The target was a DUF4387 domain-containing protein from Jannaschia, possibly a single domain of it. Its site spanned several strands, neighboring loops and a helical stretch.

Target sequence: MSELGQIVERIRSKNAGPFWITIDIFCNADGYERVVVIPTEVFAERLRASGLKRFDLPELNVVKISLPRPQIQGSARDRDMHGAALANVLTGMPVL

The binder was an antibody Fv.

Starting design: VH: QVQLLESGGKLVKPGGSLRLSCAASGFTFSESIMIWIRQAPGKGLEWISYIDSGGDEKIYADSLMGRFTISRDNAKNSLYLQMNSLRTEDTAVYYCARVGMTVTEDGYDVPAISHWGQGTLVTVSS VL: DIVMTQSPLSLPVTPGEPASISCRSSQSLLEGLPFPLLEWYLQKPGQSPQLLIYLASNRFSGVPDRFSGSGSGTDFTLKISRVEAEDAGVYYCMQSVSEHITFGGGTKVEIK

Backbone model:
């Protein structure tokens, strides 16, 4: 069992305007082949996100994920994740 | 139903200060990004500021030059705009607006500026 | 900041005829996203603005199907297939791809 961060070269998350977050998963060719087959629902469940959109960029070996910024107040563990911190959530995601 | 009610607009002299309020009802206020937008008489819409649901992230238009402060009190379902060092160019109707979630035909929840208040008039004049 | 340019500034229309409003952005509204972050609003006389279209082409709840939005990257269009008297007002486009939200200058639709 590997973590996503051990398979990919870099994961970057940042705000995209006031309403969206983008996450770029930068891979080499071997890593991309492993990441691109991960179902979108797995990313959505890991991030606890609705409205997640995915865009695969095979020419760049990048998987790009966009989601609405979290807007719900509640448990700090469940809902206080900021844009930059979401890369860390994916870094620890188990693969396989 | 969603309701947003701005208050506090009045005549003030240049260099003065004023605090605007927006009372919200009909939605979970603490879950929404909130926005201030203004419209000078006979002019178009100008975004002023937005604040995230927790009140931790506040972004302002550069044209304000640090003179305005957005804040919220989630316990009172209220949004505020503190305006300092007012200038005649700040004369406008000030709108409170709410970011709501809507569903695309693909079934995805997406944010949009879905609701606006009626506005409150601020006049800055000698 | 991203500049939003609307045309025409004023649009007199005979009831029942189509209307078309253009919005152009100074940079792509698709950067880093699979869809354009472009909204359209109508401000009727004496009223606050109301949302018509989001993500360039999706009608907001309650908006009649005579309104349609289209466009790509930097060029966007709002169309009204058959203008009605209640459609009079000022139409604004808006981008939210940048943290600094900007509006177009507005297009005033007048019923002749």
């Amino acid at each position: 069992m590997s973590e996503l961060g051990q398979i990919v070269e870099r994961i970057r998350s940042k705000n995209a305007g006031p309403f969206w977050i983008t996450i770029d998963i930068f891979c080499n060719a071997d890593g991309y082949e492993r990441v691109v087959v991960i179902p979108t629902e797995v990313f959505a469940e890991r991030l606890r996100a609705s409205g997640l959109k995915r865009f695969d960029l095979p020419e760049l070996n990048v998987v790009k994920i966009s989601l609405p910024r979290p807007q719900i107040q509640g448990s700090a563990r469940d809902r206080d994740m900021h844009g930059a911190a979401l890369a860390n959530v994916l870094t620890g995601m188990p693969v396989l | 139903q969603v309701q947003l009610l701005e208050s506090g607009g009045k005549l003030v002299k240049p260099g003065g200060s004023l605090r605007l309020s927006c009372a919200a009802s009909g939605f979970t206020f603490s879950e929404s990004i909130m926005i201030w937008i203004r419209q000078a008489p006979g002019k178009g819409l100008e975004w002023i500021s937005y604040i995230d649901s927790g009140g931790d992230e506040k972004i302002y238009a550069d044209s304000l030059m640090g003179r305005f402060t957005i804040s919220r009190d989630n316990a009172k379902n209220s949004l505020y705009l503190q305006m300092n060092s007012l200038r005649t160019e700040d004369t406008a109707v000030y709108y409170c607006a709410r970011v709501g979630m809507t569903v695309t035909e693909d079934g995805y929840d997406v944010p949009a500026i879905s609701h606006w208040g009626q506005g409150t008039l601020v006049t800055v004049s000698s | 900041d991203i500049v939003m340019t609307q045309s025409p500034l004023s649009l007199p229309v005979t009831p029942g005829e189509p209307a078309s409003i253009s919005c152009r952005s100074s940079q792509s509204l698709l950067e880093g996203l699979p869809f354009p972050l472009l909204e359209w609003y109508l401000q009727k006389p004496g009223q606050s603005p109301q949302l018509l279209i989001y993500l360039a082409s999706n009608r907001f709840s309650g908006v009649p199907d005579r309104f349609s939005g289209s466009g790509s990257g930097t060029d966007f269009t709002l169309k009204i297939s058959r203008v009605e008297a209640e459609d009079a007002g000022v139409y604004y486009c808006m981008q939210s791809v940048s943290e600094h939200i900007t509006f177009g200058g507005g297009t005033k639709v007048e019923i002749k």

Binder residues carry H: or L: for the heavy or light chain, numbered sequentially along each chain, and unprefixed residues belong to the target. All structures and binding outcomes were computed, not measured.

At the start, CDR-H3 and CDR-L1 closed around Trp20, while H:Ile35, H:Val99, H:Pro111, H:Ile113 and L:Ser96 surrounded Phe19. H:Tyr50 and L:Ile101 rested on Pro18, and H:Glu57 formed a salt bridge with Arg69.

The first candidate, L:P34G, was a predicted gain for binding and became the running best. The CDR-L1 proline had lain against Lys53, whereas glycine only grazed Phe55. L:Phe35 gained contact with Ser66 and H:Asp109 hydrogen-bonded to Ser50, although H:Tyr108 left Lys53 and L:Leu33 left Trp20. Removing the rigid ring probably let the loop settle differently against the strands.

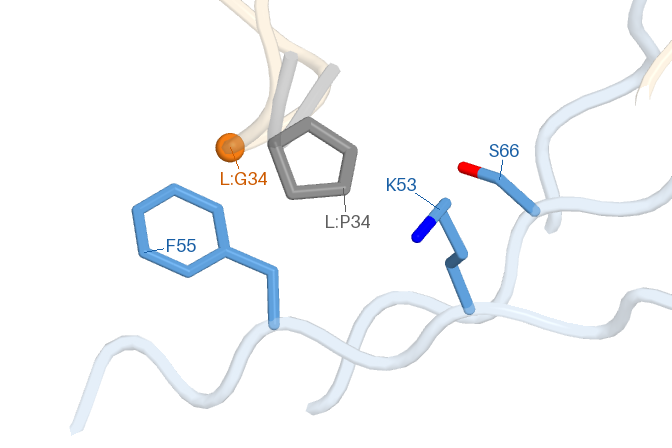
L:P34G near Lys53, Phe55 and Ser66, with the old side chain in gray, the new one in orange and target residues in blue. In every panel, a dashed line is a polar contact in that particular model; the discussion ignores those that don't recur across predictions.

H:Y108I/L:G32E against the target: favorable in the prediction, and both swaps were carried forward. In CDR-H3, a tyrosine that skimmed Leu52 gave way to an isoleucine seated on Gly51, whose lack of a side chain leaves room for close packing. In CDR-L1, a glycine with a faint Lys64 contact became a glutamate paired with Lys14. H:Ile33 also reached Phe19. Either swap could have supplied the benefit.

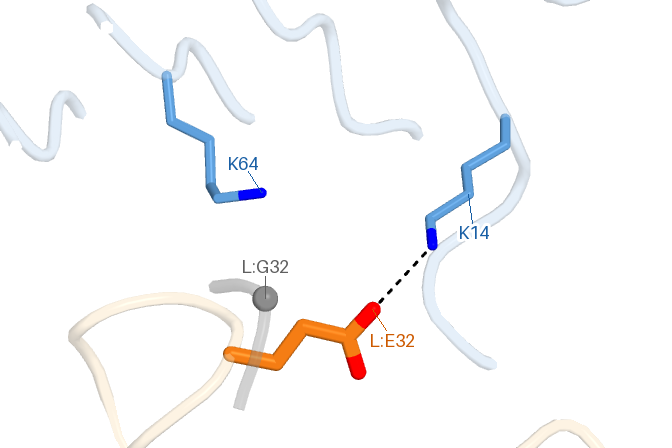
L:G32E with Lys14 and Lys64.

Let's talk about L:I101M. It was predicted to hurt binding and was dropped. The CDR-L3 isoleucine had covered Pro18, and methionine touched both Pro18 and Phe19. H:Tyr50 also gained a hydrogen bond to Arg69, and L:Leu33 returned to Trp20. These added contacts did not explain the loss, though a branched, less flexible side chain may fit here better.

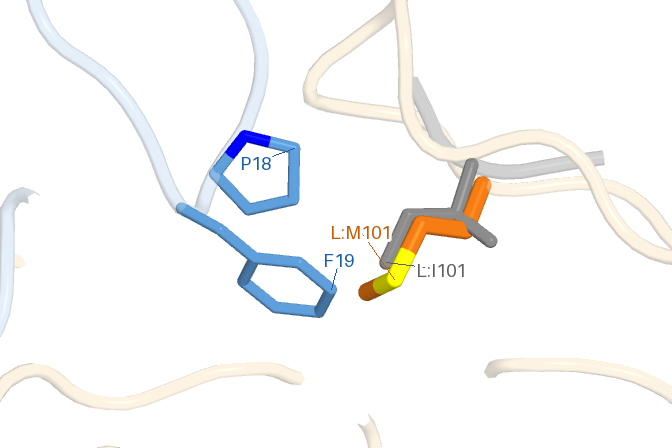
L:I101M with Pro18 and Phe19.

Predicted binding after L:L55F/L:S98Y was far weaker, so the running best stood. The CDR-L2 leucine had no stable contact, while phenylalanine leaned on Lys53. Tyrosine in CDR-L3 merely brushed Gly17 and Pro18, as serine had. L:Glu32 gained Ala16 and L:Leu33 gained Trp20. The added aromatic bulk may have strained the loops, but the contacts showed no clear cause.

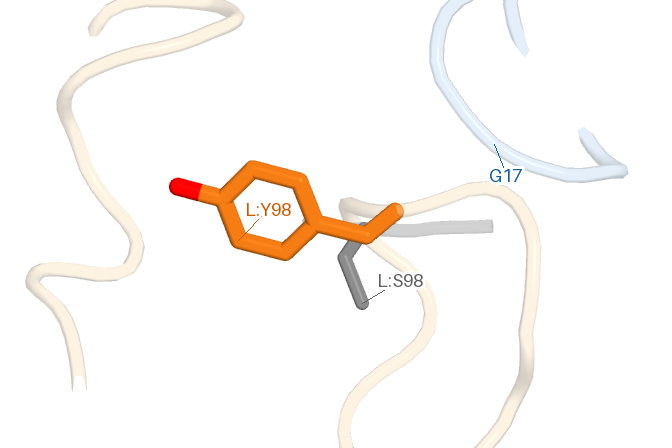
L:S98Y beside Gly17.

Relative to the running best, H:I33V/L:E39P seemed to strongly disfavor the modelled complex and was discarded. Valine in CDR-H1, one carbon shorter, hardly reached the Phe19 ring that isoleucine had packed against. Proline lost the glutamate's marginal Phe19 contact and may have distorted the end of CDR-L1. New backbone hydrogen bonds, from L:Glu32 to Thr22 and L:Leu33 to Ser66, evidently did not compensate.

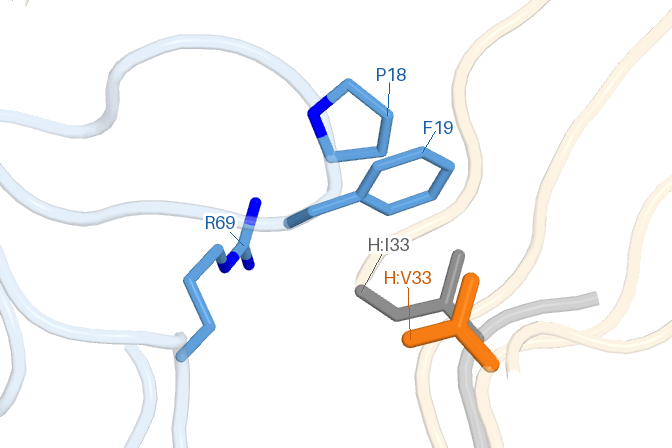
H:I33V with Pro18, Phe19 and Arg69.

When introduced into this binder, H:T104D/L:V97A improved predicted binding and gave a new running best. The CDR-H3 threonine had made no lasting contact, but aspartate formed a salt bridge with Lys53. Alanine in CDR-L3 kept valine's backbone-to-backbone hydrogen bond with Gly17, which needs no particular side chain. The new charge pair was the likelier source of the gain, though neither swap was tried alone.

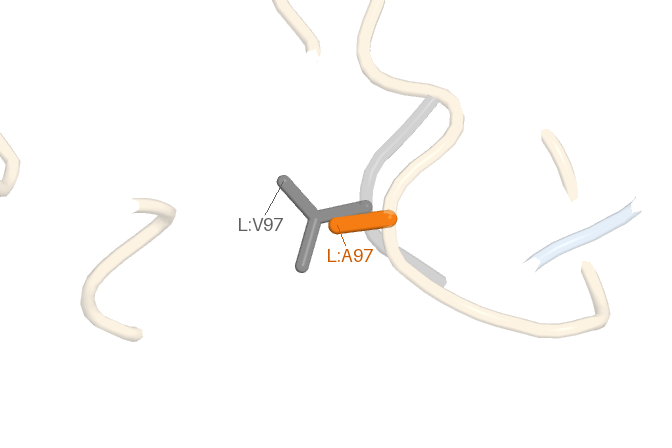
L:V97A, with no target residue near enough to be drawn.

H:S53K/L:L37A was a predicted loss for binding and was not kept. The CDR-H2 serine had no stable partner by this stage, and lysine hydrogen-bonded to the Pro70 backbone. Shortening the CDR-L1 leucine to alanine, however, removed its contact with Trp20. Uncovering part of that large ring plausibly outweighed the new bond, even with L:Leu33 moving onto it.

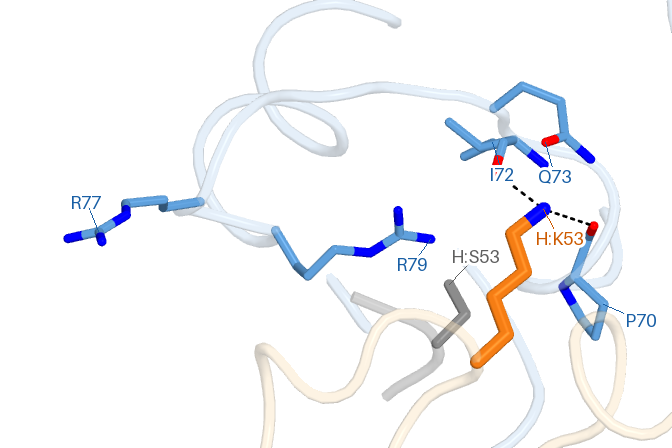
H:S53K among Pro70, Ile72, Gln73, Arg77 and Arg79.

H:D56G/L:L55N against the target: computed as unfavorable, and set aside. Neither aspartate nor glycine held the target from CDR-H2, and asparagine only skirted Lys53, like the leucine before it. L:Phe35 lost Ser66 while L:Leu33 gained Trp20. The cost may have come indirectly, through a shift in CDR-L1.

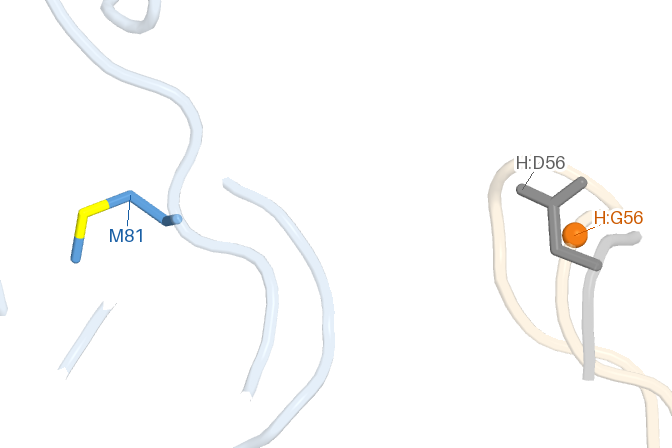
H:D56G near Met81.

Let's talk about H:G54T/L:L33G. The pair hurt modelled binding and went no further. Threonine gave CDR-H2 a contact with Arg79 that glycine had lacked. In CDR-L1, the leucine had covered Ala16 and Thr22, and its glycine replacement only grazed Phe55. Losing that nonpolar cover over the strands was a plausible cause.

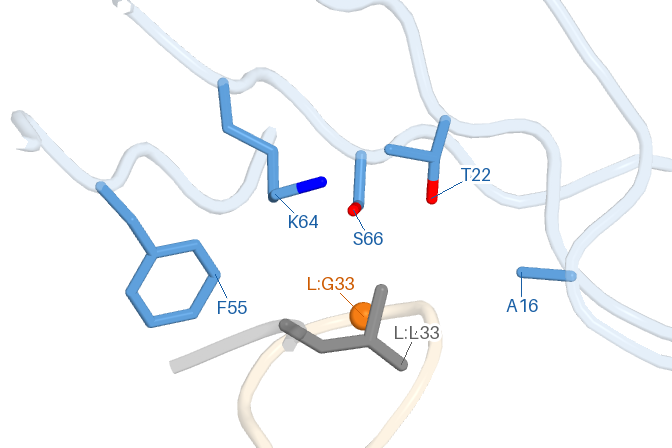
L:L33G with Ala16, Thr22, Phe55, Lys64 and Ser66.

Binding after L:A97G/L:S98P was computed to be far weaker, and the running best was unchanged. Glycine retained the backbone bond to Gly17, and proline stayed at the fringe of Gly17 and Pro18, as serine had. Elsewhere, H:Ile33 lost Phe19 and L:Leu33 gained Trp20. A flexible residue next to a constrained one may have altered CDR-L3 enough to disturb the fit around Phe19.

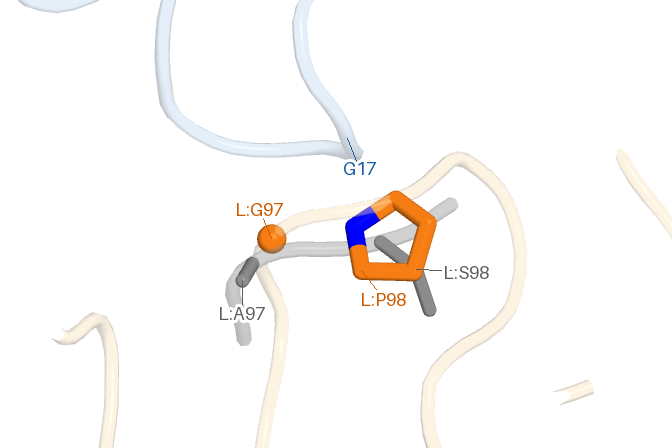
L:A97G/L:S98P beside Gly17.

Relative to the running best, H:D56N/H:I108M seemed to leave the predicted complex about as favorable, and was not adopted. Asparagine, like aspartate, stayed off the target. Methionine extended the isoleucine's Gly51 contact to Trp20, Leu52, Lys53 and Pro68. That broader reach brought no net benefit, perhaps because a flexible chain costs more to hold in place.

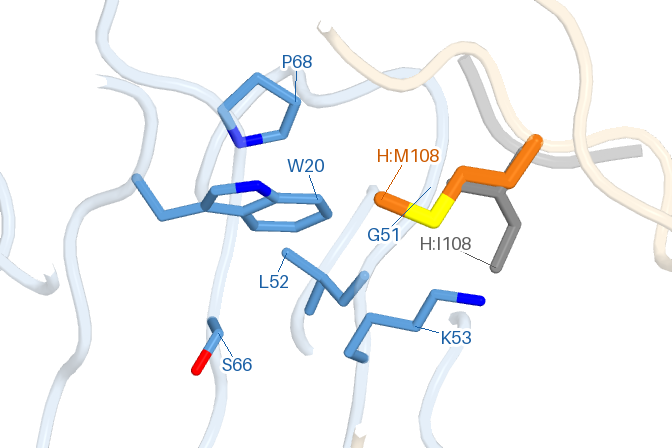
H:I108M with Trp20, Gly51, Leu52, Lys53, Ser66 and Pro68.

When introduced into this binder, H:S30F/H:Y50R impaired predicted binding and was rejected. Position 30 in CDR-H1 made no stable contact as serine or phenylalanine. Arginine in CDR-H2 preserved the tyrosine's packing on Pro18 and added a hydrogen bond to its backbone, but brought a positive charge close to Arg69. Repulsion was the most likely explanation.

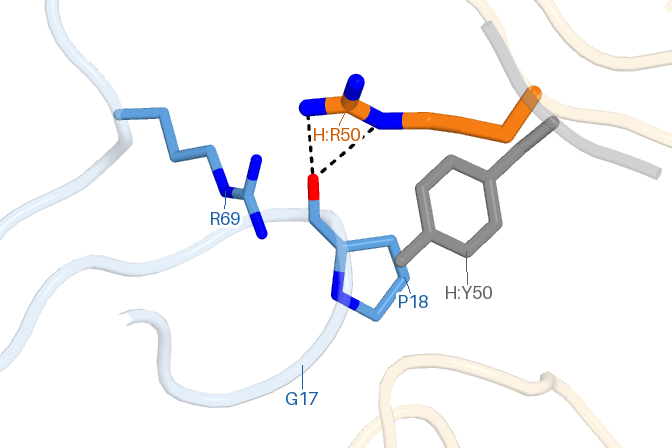
H:Y50R with Gly17, Pro18 and Arg69.

H:S30G/H:I113P was a loss for modelled binding and was left behind. Glycine, like serine, did not engage the target. Proline still touched Phe19 as isoleucine had, but other CDR-H3 contacts changed: H:Met101 left Pro68, H:Ile108 left Gly51, and the bridge from H:Asp104 to Lys53 broke. H:Val103 and L:Leu55 moved onto Trp20. Proline near the base of the loop probably reshaped it.

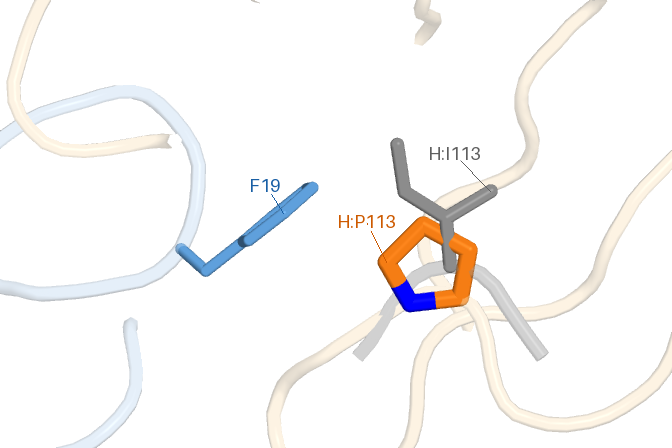
H:I113P against Phe19.

H:I33V/H:E57R against the target: unfavorable as modelled, and not retained. Isoleucine had packed against Phe19 and Pro70, while valine only brushed Pro18 and Phe19. In CDR-H2, arginine reached Asn15 but replaced the glutamate's salt bridge to Arg69 with a like charge. Looser packing and repulsion could both have contributed.

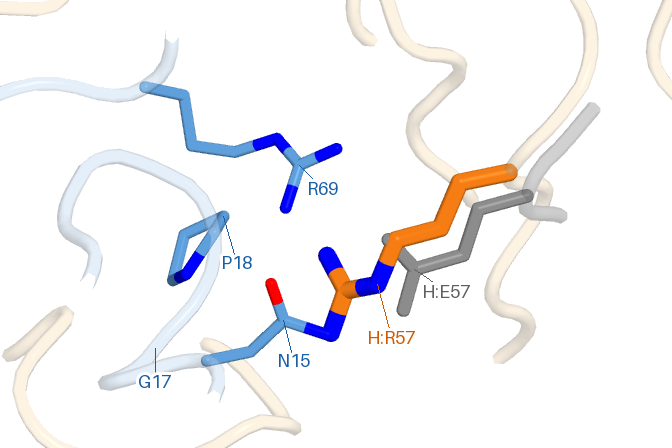
H:E57R with Asn15, Gly17, Pro18 and Arg69.

Let's talk about H:E57H/L:S98K. It left predicted binding essentially unchanged, so the running best stayed. Histidine gave up the Arg69 salt bridge for glancing contacts with Asn15 and Arg69. Lysine remained on the margin of Gly17 and Pro18, like serine. Unless the two swaps offset each other, the bridge was dispensable, and avoiding a positive charge there may have mattered more.

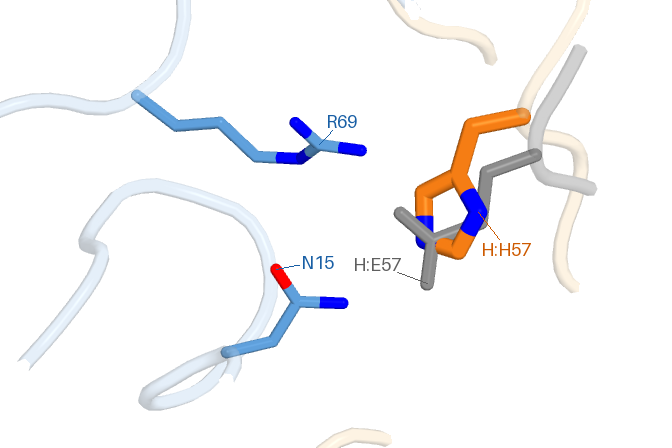
H:E57H with Asn15 and Arg69.

Expected binding after H:D56S was about the same, and the swap was not taken up. Aspartate had no stable contact, and serine just reached Ala76. Tested alone, this swap suggested that the acidic side chain contributed little at this edge of the interface.

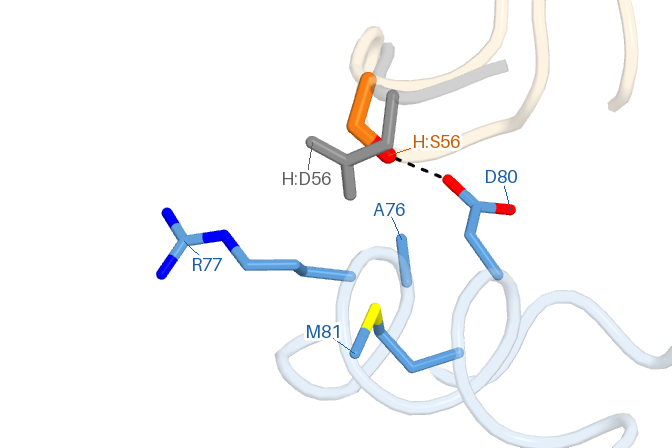
H:D56S near Ala76, Arg77, Asp80 and Met81.

Relative to the running best, L:L33Y seemed to disfavor complex formation in the prediction, so leucine stayed. Tyrosine abandoned the packing on Ala16 and Thr22 and made only light contact with Phe55 and Lys64. Together with the earlier glycine variant, this single swap suggested that the spot suited a medium-sized aliphatic side chain.

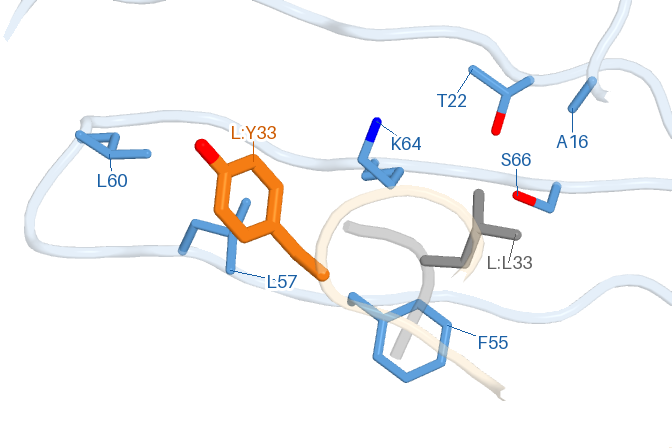
L:L33Y with Ala16, Thr22, Phe55, Leu57, Leu60, Lys64 and Ser66.

When introduced into this binder, H:S30M had no appreciable effect on predicted binding and was not kept. Neither serine nor methionine made a stable contact, so the extra nonpolar surface apparently had nothing to cover.

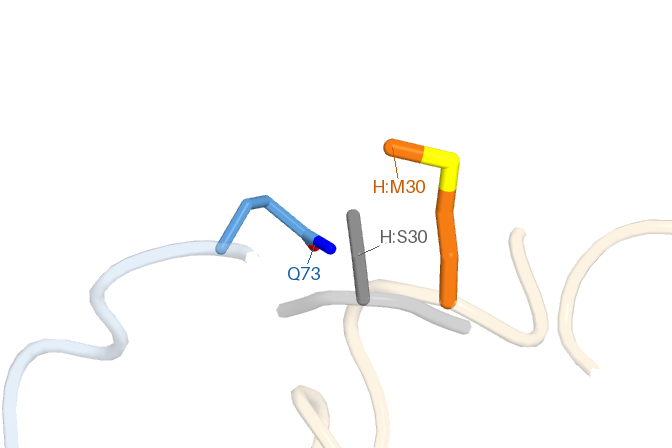
H:S30M near Gln73.

The best design overall was the sixth candidate, carrying H:T104D/H:Y108I/L:G32E/L:P34G/L:V97A. Its predicted binding was far better than the starting design's, and its interface was modelled with confidence. The bonds from L:Glu32 to Lys14 and from H:Asp109 to Ser50 were not among its steady contacts.

Final design: VH: QVQLLESGGKLVKPGGSLRLSCAASGFTFSESIMIWIRQAPGKGLEWISYIDSGGDEKIYADSLMGRFTISRDNAKNSLYLQMNSLRTEDTAVYYCARVGMTVDEDGIDVPAISHWGQGTLVTVSS VL: DIVMTQSPLSLPVTPGEPASISCRSSQSLLEELGFPLLEWYLQKPGQSPQLLIYLASNRFSGVPDRFSGSGSGTDFTLKISRVEAEDAGVYYCMQSASEHITFGGGTKVEIK

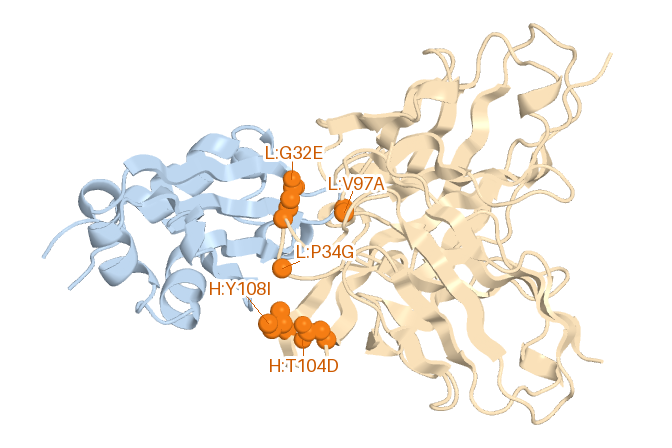
The whole final complex, with the target in pale blue, the binder in pale orange and side chains that differ from the start as orange spheres.

The predictions favored close, largely nonpolar packing around Pro18, Phe19 and Trp20. Phe19 was enclosed by H:Ile33, H:Ile35, H:Val99, H:Pro111 and H:Ile113, and Trp20 by H:Val110, H:Pro111, L:Phe35 and L:Leu37. Pro18 was met by H:Tyr50, L:Ser96 and L:Ile101. The clearest preferences, each from a single swap, were glycine over proline at L:34, leucine over tyrosine at L:33 and isoleucine over methionine at L:101.

Around that core, the favored design placed an acid at H:104 opposite Lys53, an aliphatic side chain at H:108 over Gly51, and a backbone hydrogen bond from L:97 to Gly17. H:30 and H:56 tolerated some change but offered no predicted gain.

On the less certain evidence of paired swaps, the predictions argued against arginine at H:50 or H:57 near Arg69, shorter side chains at H:33, L:33 or L:37, added aromatic bulk at L:55 and L:98 together, and proline at L:39, L:98 or H:113. Extra contacts alone were a poor guide, since several candidates gained them and still lost predicted binding.